# Shaping a minibinder for a Marinitoga cupin domain protein

The target is an (S)-ureidoglycine aminohydrolase cupin domain-containing protein from Marinitoga.

Target sequence: MEDIIKAVDEFFERHPESDFETLELFLYDNFDKKDVEQYLQLLGETILSAESKFKDPMNALLDNEPEVKVIENPSDVLLKKLDVKNWPIWEKEVSTFDWYYEDTEVCYILDGEVIVHTKNYNYKIKKGNLVKFKKGLSCKWEILKPIKKHYNFGITI

Starting binder: MTIEELREEMLELVKYLTEKFGEQAAKNIAKEIINRNPKASEEQKEKLYEMFEEVFEEYKRLKQ

A model of the two together, with the target as the first chain:
Amino acid sequence: MEDIIKAVDEFFERHPESDFETLELFLYDNFDKKDVEQYLQLLGETILSAESKFKDPMNALLDNEPEVKVIENPSDVLLKKLDVKNWPIWEKEVSTFDWYYEDTEVCYILDGEVIVHTKNYNYKIKKGNLVKFKKGLSCKWEILKPIKKHYNFGITI
Amino acid sequence: MTIEELREEMLELVKYLTEKFGEQAAKNIAKEIINRNPKASEEQKEKLYEMFEEVFEEYKRLKQ
């Protein structure tokens, strides 16, 4: 066991980007089958235990994205990758209304200006902005200049 | 949970993996744990990799 542990550490020192499938081939070529199987069982149990222990904390970090993400000057490469020009269009005159996002929405503002009021911050959004509104957000839209925007659901930026 | 609280838990994991498997193997194990997370985008995985690298360096300083 100690010999395999040392060999694995040296293997990854030489091949830091190698995967565990390649490691398995290396171990079976250089060590007894029973010793390799014992090591791989220990490794697998450790990964599963750690994965289970850290699943919720890692998911919490991933879910700690801002409620509104504003890209003020999105690149043309990004807009083309998202295929924004083919998204449906929504328009709204000067008005104020409450809104709740049942699904994550991404918008590209073609014209107009709005302040989106949230619990923690007021976002000034205008022509040229690419904006993500996270699922679950409660807000108030205060449209200052008539809005024209592309929109899409179920994607992220 | 805060980012600081997550970093503290990552430090405990890094300590355990390094003591059990060695430093280089521990780094690859940490990457595999991140890779198995079905909720993480590639960008989020990159950020988590960077965080683990910082935690590995912190552990190395504390052990000295």

Every structure and binding outcome described here is a computational prediction, not a measurement.

## Helix packing from Phe20 to Leu62 of the target

The first mutant, Y16F/E32G/L48I, is predicted to destabilize the complex relative to the starting design, our initial template. Binder Phe16 rests more firmly on target Thr46 than tyrosine did, and Ile48 trades target Leu61 for Met58. Gly32, however, gives up glutamate's packing against target Phe20, and glycine tends to weaken helices. The binder's backbone hydrogen bond from Ala25 to target Asp9 also disappears.

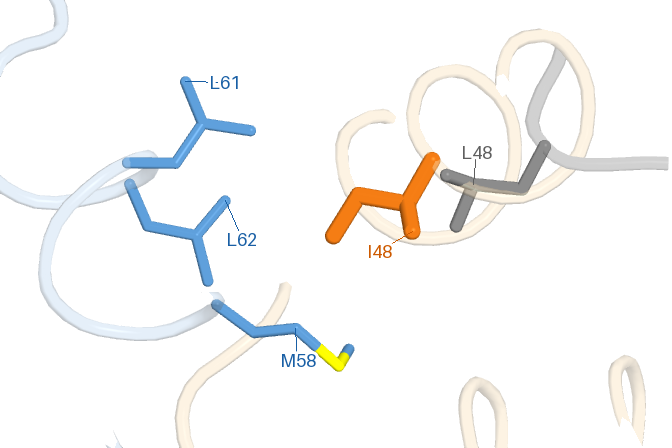
L48I beside target Met58, Leu61 and Leu62, with the old side chain gray, the new one orange and target residues blue. Each close-up shows one of several predicted models, with close polar atoms joined by dashes; a bond that most other predictions lack is treated as absent in the text.

Y16F/L48I leaves predicted stability about the same, so the template stays. Binder Phe16 only grazes target Thr46, as tyrosine did, while Ile48 moves from target Leu61 to Met58 and Leu62. This mutant differs from the previous one only in keeping Glu32, which points to the glycine as the earlier liability.

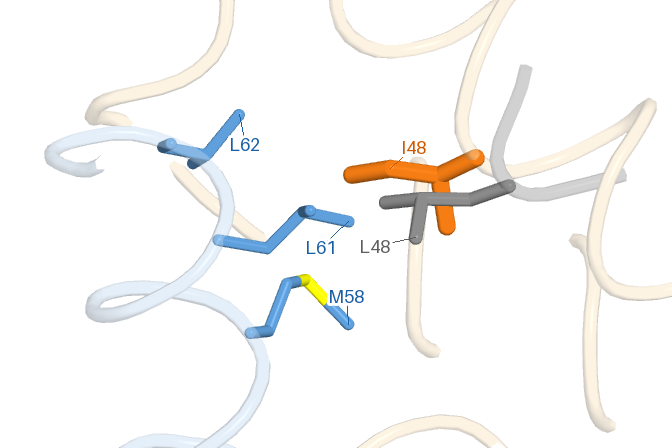
L48I with target Met58, Leu61 and Leu62.

With L17M/N28S/I29V, the prediction is a less stable complex. Binder Met17 gains packing on target Thr46, and Ser28 keeps asparagine's partners, Phe12 and Phe20. The shorter Val29 leaves target Phe20 and Leu43 for Ile47, and Ala25 again loses its hydrogen bond. Thinner coverage of this hydrophobic patch may be the cost.

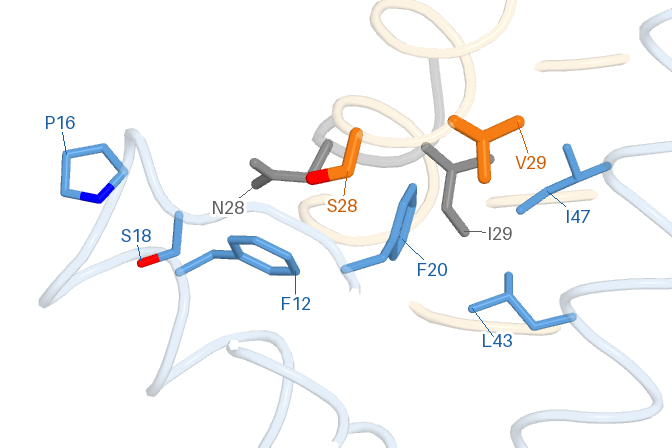
N28S and I29V among target Phe12, Pro16, Ser18, Phe20, Leu43 and Ile47.

N28Q/K39R is predicted to stabilize the complex and becomes the template. Gln28, on the binder's second helix, still packs against target Phe12 and Phe20, and its extra methylene lets the amide hydrogen-bond to the backbone of Pro16. In the following loop, Arg39 preserves lysine's packing on target Asn59 and salt bridge to Asp63. The new hydrogen bond is a plausible source of the gain, although the substitutions are not tested separately.

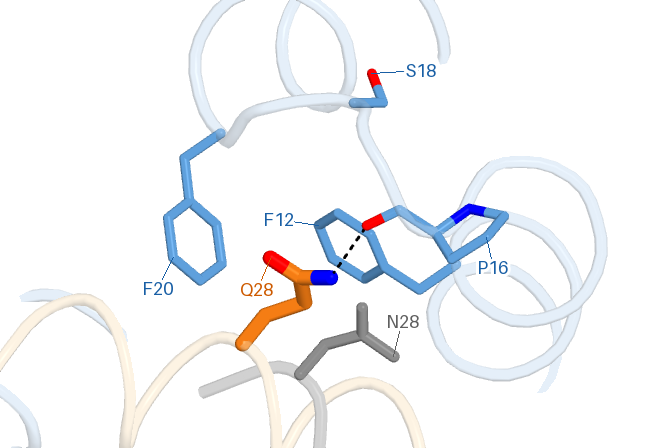
N28Q near target Phe12, Pro16, Ser18 and Phe20.

I33V makes no appreciable difference to predicted stability and is not kept. Both side chains pack against target Ala50, so isoleucine's additional carbon seems dispensable here.

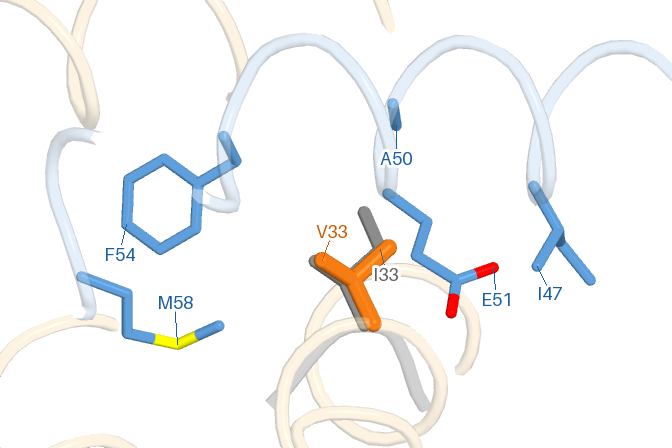
I33V facing target Ile47, Ala50, Glu51, Phe54 and Met58.

## The hydrophobic face and its margins

F21K/E32D/E43H is predicted to destabilize the complex severely, and the mutant cannot be placed on the target with confidence. In the template, binder Phe21 covers target Tyr39, Leu42, Leu43 and Thr46, Glu32 leans on Ile47, and Glu43 has no consistent partner. Lysine's charge could be costly in that largely hydrophobic patch, and aspartate is shorter and less suited to a helix than glutamate. Without a reliable structure, both explanations remain tentative.

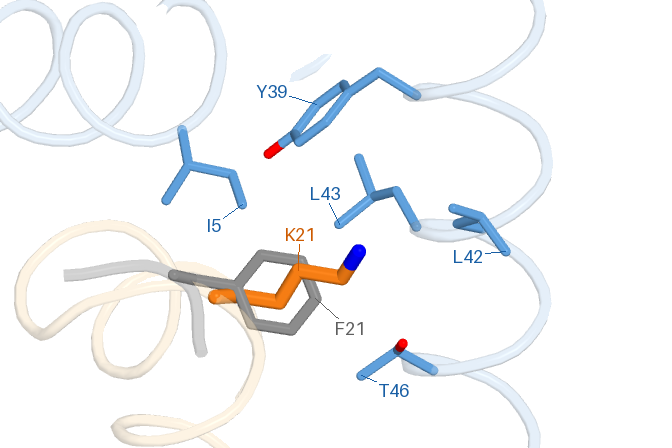
F21K with target Ile5, Tyr39, Leu42, Leu43 and Thr46.

For G22H, predicted stability is essentially unchanged. Glycine, in the loop after the binder's first helix, just brushes target Asp9, whereas histidine packs against both Ile5 and Asp9. Added contact at this edge brings no evident benefit, and the template keeps glycine.

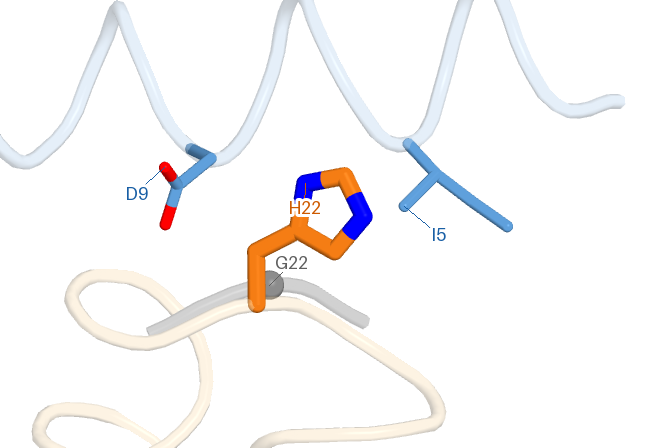
G22H next to target Ile5 and Asp9.

The mutant L6Y/L17M/I33M is expected to destabilize the complex. Binder Met33 spreads beyond target Ala50 to Glu51, Phe54 and Met58, but Tyr6 retains only Pro57 of leucine's partners, losing Phe54 and Leu61. Met17 makes no lasting contact, and Gln28 switches its hydrogen bond from the target backbone at Pro16 to Ser18. A bulky, polar-tipped ring may fit position 6 poorly enough to outweigh methionine's reach.

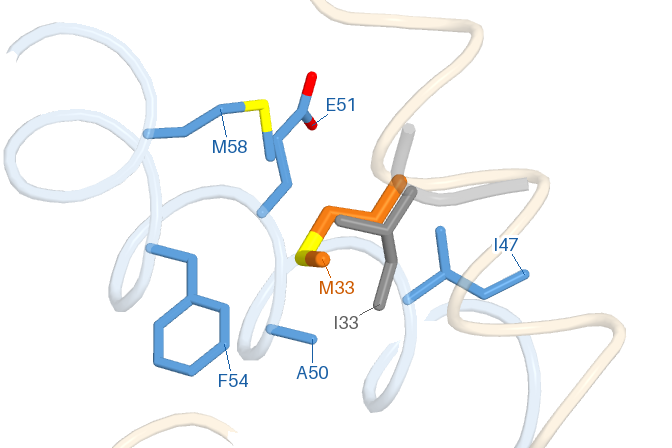
I33M with target Ile47, Ala50, Glu51, Phe54 and Met58.

## The binder's third helix

K47A is neutral in the prediction and is not carried forward. Neither lysine nor alanine at this binder position holds a steady contact with the target, which fits the lack of effect.

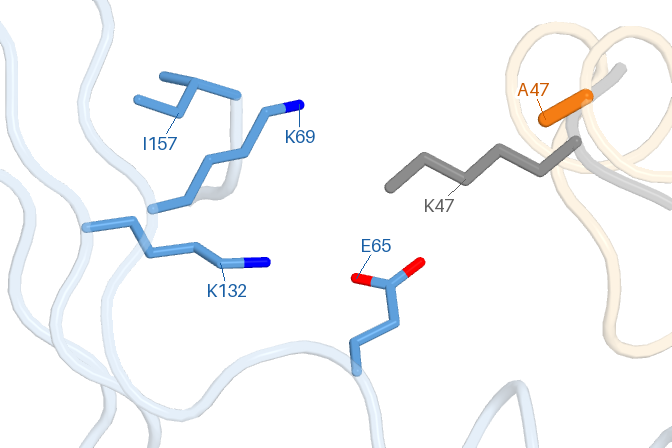
K47A with target Glu65, Lys69, Lys132 and Ile157.

A large destabilization is predicted for E32P/L48F. Binder Phe48 packs against target Met58 and Leu61, which leucine only skims in this template. Meanwhile, both Pro32 and binder Arg36 lose contact with target Ile47. Proline cannot donate the backbone hydrogen bond a helix needs, making it the likelier culprit, though phenylalanine may contribute.

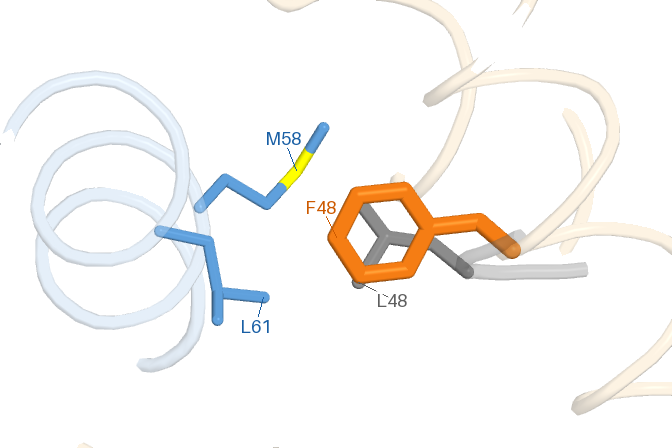
L48F against target Met58 and Leu61.

On its own, L48I is predicted to stabilize the complex, and it joins the template. The branched isoleucine turns a glancing contact with target Met58 into real packing. Elsewhere, binder Lys20 and Arg39 gain hydrogen bonds to target Thr46 and Asn59, although Leu6 loses Phe54 and Arg36 loses Ile47. The benefit may come from a small resettling of the whole binder. It also seems to depend on context, since Y16F/L48I did not improve the starting design.

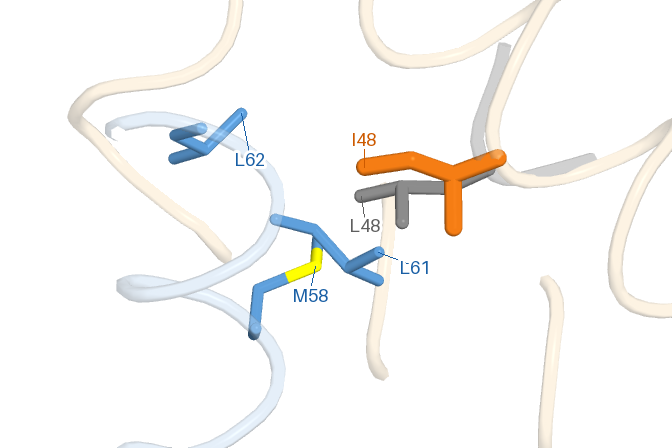
L48I alongside target Met58, Leu61 and Leu62.

## The first helix and the surface around target Thr46

Y16F alone neither stabilizes nor destabilizes the modelled complex noticeably, so it is set aside. Without the hydroxyl, the binder's ring packs on target Thr46 instead of grazing it, but that apparently adds little.

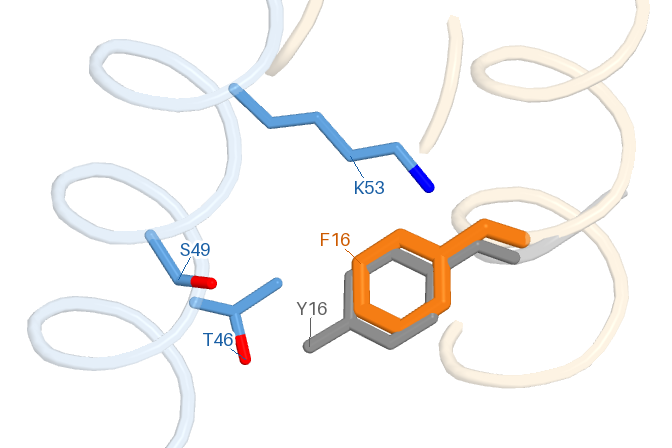
Y16F near target Thr46, Ser49 and Lys53.

E12K/Y16F/F21V is predicted to stabilize the complex, and all three substitutions enter the template. Binder Val21 keeps target Leu42 and Thr46 while releasing Tyr39 and Leu43. Phe16 now lies against target Ser49 and Lys53, and binder Ile29 picks up Thr46 as Lys20 loses its hydrogen bond there. Position 12 has no steady contact before or after. A smaller hydrophobic residue at 21 may let the helices seat differently, but no mutant isolates it or the charge reversal at 12.

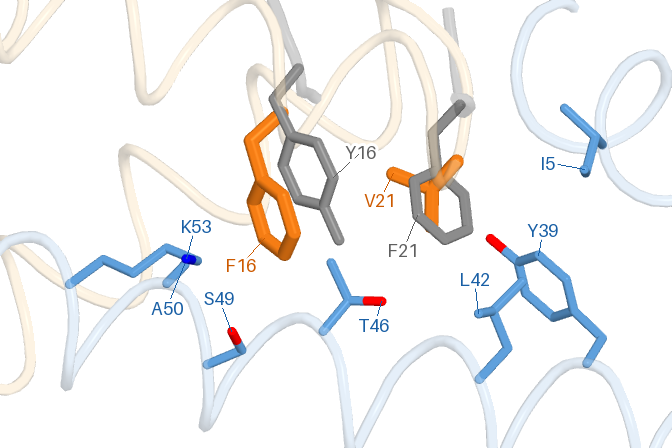
F21V and Y16F with target Ile5, Tyr39, Leu42, Thr46, Ser49, Ala50 and Lys53.

## Contacts from target Phe54 to Asp63

M10V/R39Y/I48F destabilizes the complex in the prediction. Binder Phe48 touches target Phe54, Pro57, Met58 and Leu61, where isoleucine in this template packs only on Leu61. But the short Val10 loses methionine's contact with target Phe54. Tyr39 also forfeits arginine's hydrogen bond to target Asn59 and salt bridge to Asp63, and scarcely reaches Leu62. These losses could outweigh the broader aromatic packing.

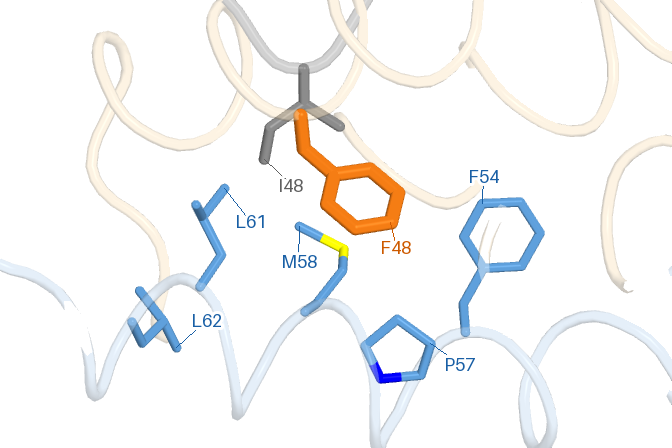
I48F among target Phe54, Pro57, Met58, Leu61 and Leu62.

Predicted stability holds roughly level with I34V/Y49K, and the template stands. Binder Val34 loosens isoleucine's contact with target Met58, while position 49 has no steady partner either way. A new hydrogen bond from binder Gln44 to the backbone of target Leu62 may offset the lighter packing.

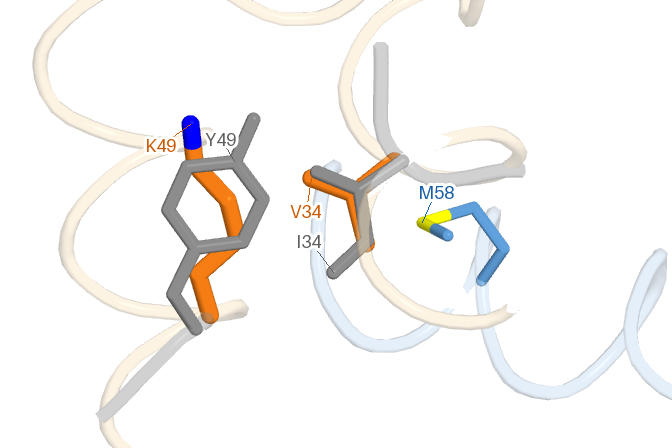
I34V and Y49K with target Met58.

## Polar contacts and the ends of the interface

I3L/Q28V/Q44V is predicted to destabilize the complex strongly. Binder Val28 still packs on target Phe12 and Phe20 but cannot hydrogen-bond to Pro16. Val44 keeps glutamine's contact with target Leu62, and position 3 stays out of steady contact. Binder Ile29 and Phe52 also lose target Thr46 and Phe54, respectively. The missing hydrogen bond is a reasonable suspect, as is placing valine, a modest helix former, in two helices.

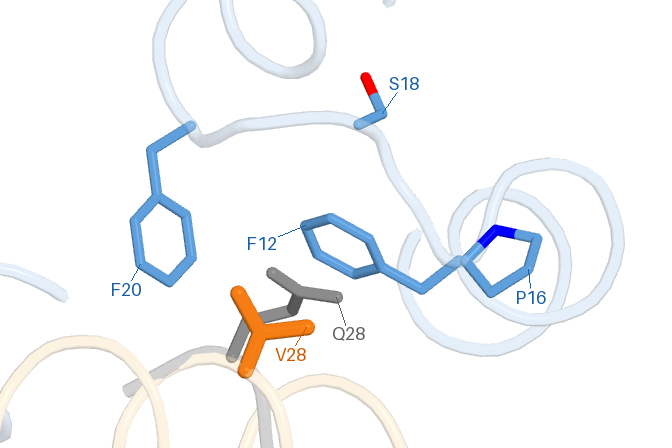
Q28V beside target Phe12, Pro16, Ser18 and Phe20.

K20S/R36M/R39K is also expected to destabilize the complex. Binder position 20 remains only loosely in touch with the target. Met36 packs against target Glu51 but cannot form arginine's salt bridge. Lys39 keeps the salt bridge to target Asp63 while losing the Asn59 hydrogen bond and Leu62 packing. Both arginines thus offer interactions their replacements lack, which may explain the decline.

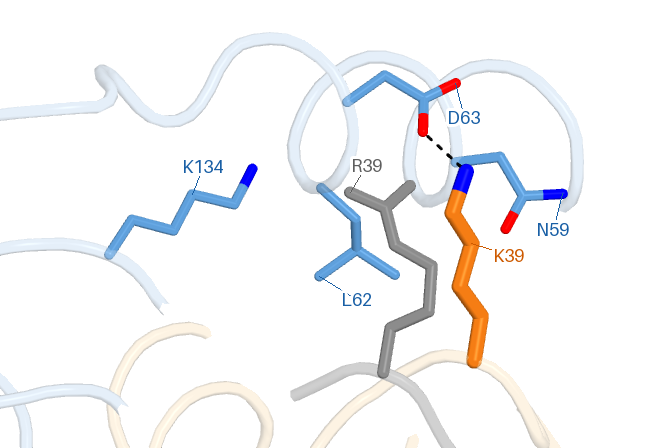
R39K with target Asn59, Leu62, Asp63 and Lys134.

The single substitution L6R is predicted to destabilize the complex. Binder Leu6 packs on target Pro57 and Leu61, whereas arginine keeps only Leu61. Binder Met10 shifts from target Phe54 to Leu61, and Leu13 loses Ala50. Together with the Tyr6 mutant, this suggests that the site prefers a compact nonpolar side chain.

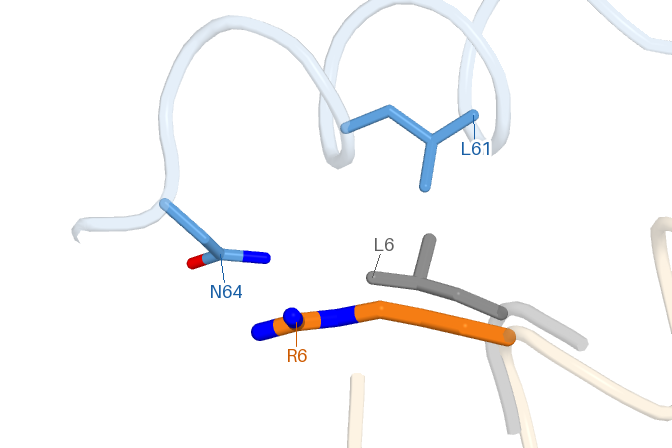
L6R near target Leu61 and Asn64, with the old binder overlaid on the new pose.

## The whole interface

The best design carries E12K/Y16F/F21V/N28Q/K39R/L48I. It is predicted to form a far more stable complex than the starting binder, with a confidently modelled interface.

Final binder: MTIEELREEMLKLVKFLTEKVGEQAAKQIAKEIINRNPRASEEQKEKIYEMFEEVFEEYKRLKQ

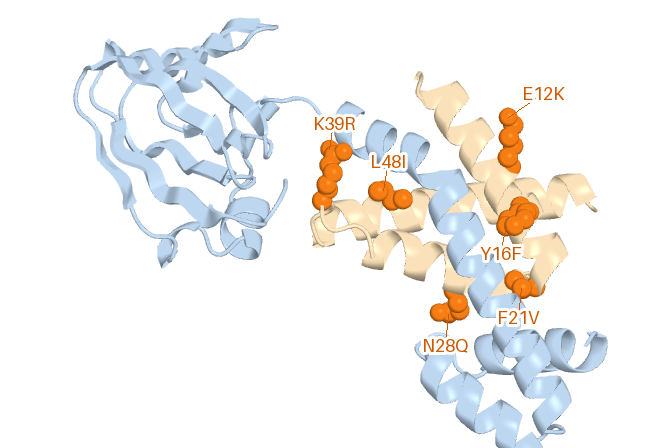
The final complex, with the target pale blue, the binder pale orange and side chains that differ from the start as orange spheres.

The predictions favor nonpolar side chains along the target's helical surface. Binder Leu6 and Ile48 cover target Leu61, while Met10, Leu13, Ile33 and Phe52 gather around Phe54. Binder Ile29 spans target Phe20, Leu43, Thr46 and Ile47, and Val21 rests on Leu42 and Thr46, with Phe16 against Ser49 and Lys53. Fit appears to matter more than bulk, as valine suffices at 21 and mutants with phenylalanine at 48 fare worse.

Around that core, the models favor long polar side chains: Gln28 reaching the backbone of target Pro16, Arg36 pairing with Glu51, and Arg39 engaging Asn59 and Asp63. Binder Gln24 adds a backbone hydrogen bond to target Asp9 and packing on Phe12.

The predictions argue against arginine at binder position 6 and glycine at 32. Less certainly, because they appear only in combinations, they disfavor tyrosine at 6, lysine at 21, proline or aspartate at 32, shorter residues at 10, 28 and 29, and replacing Arg36 or Arg39.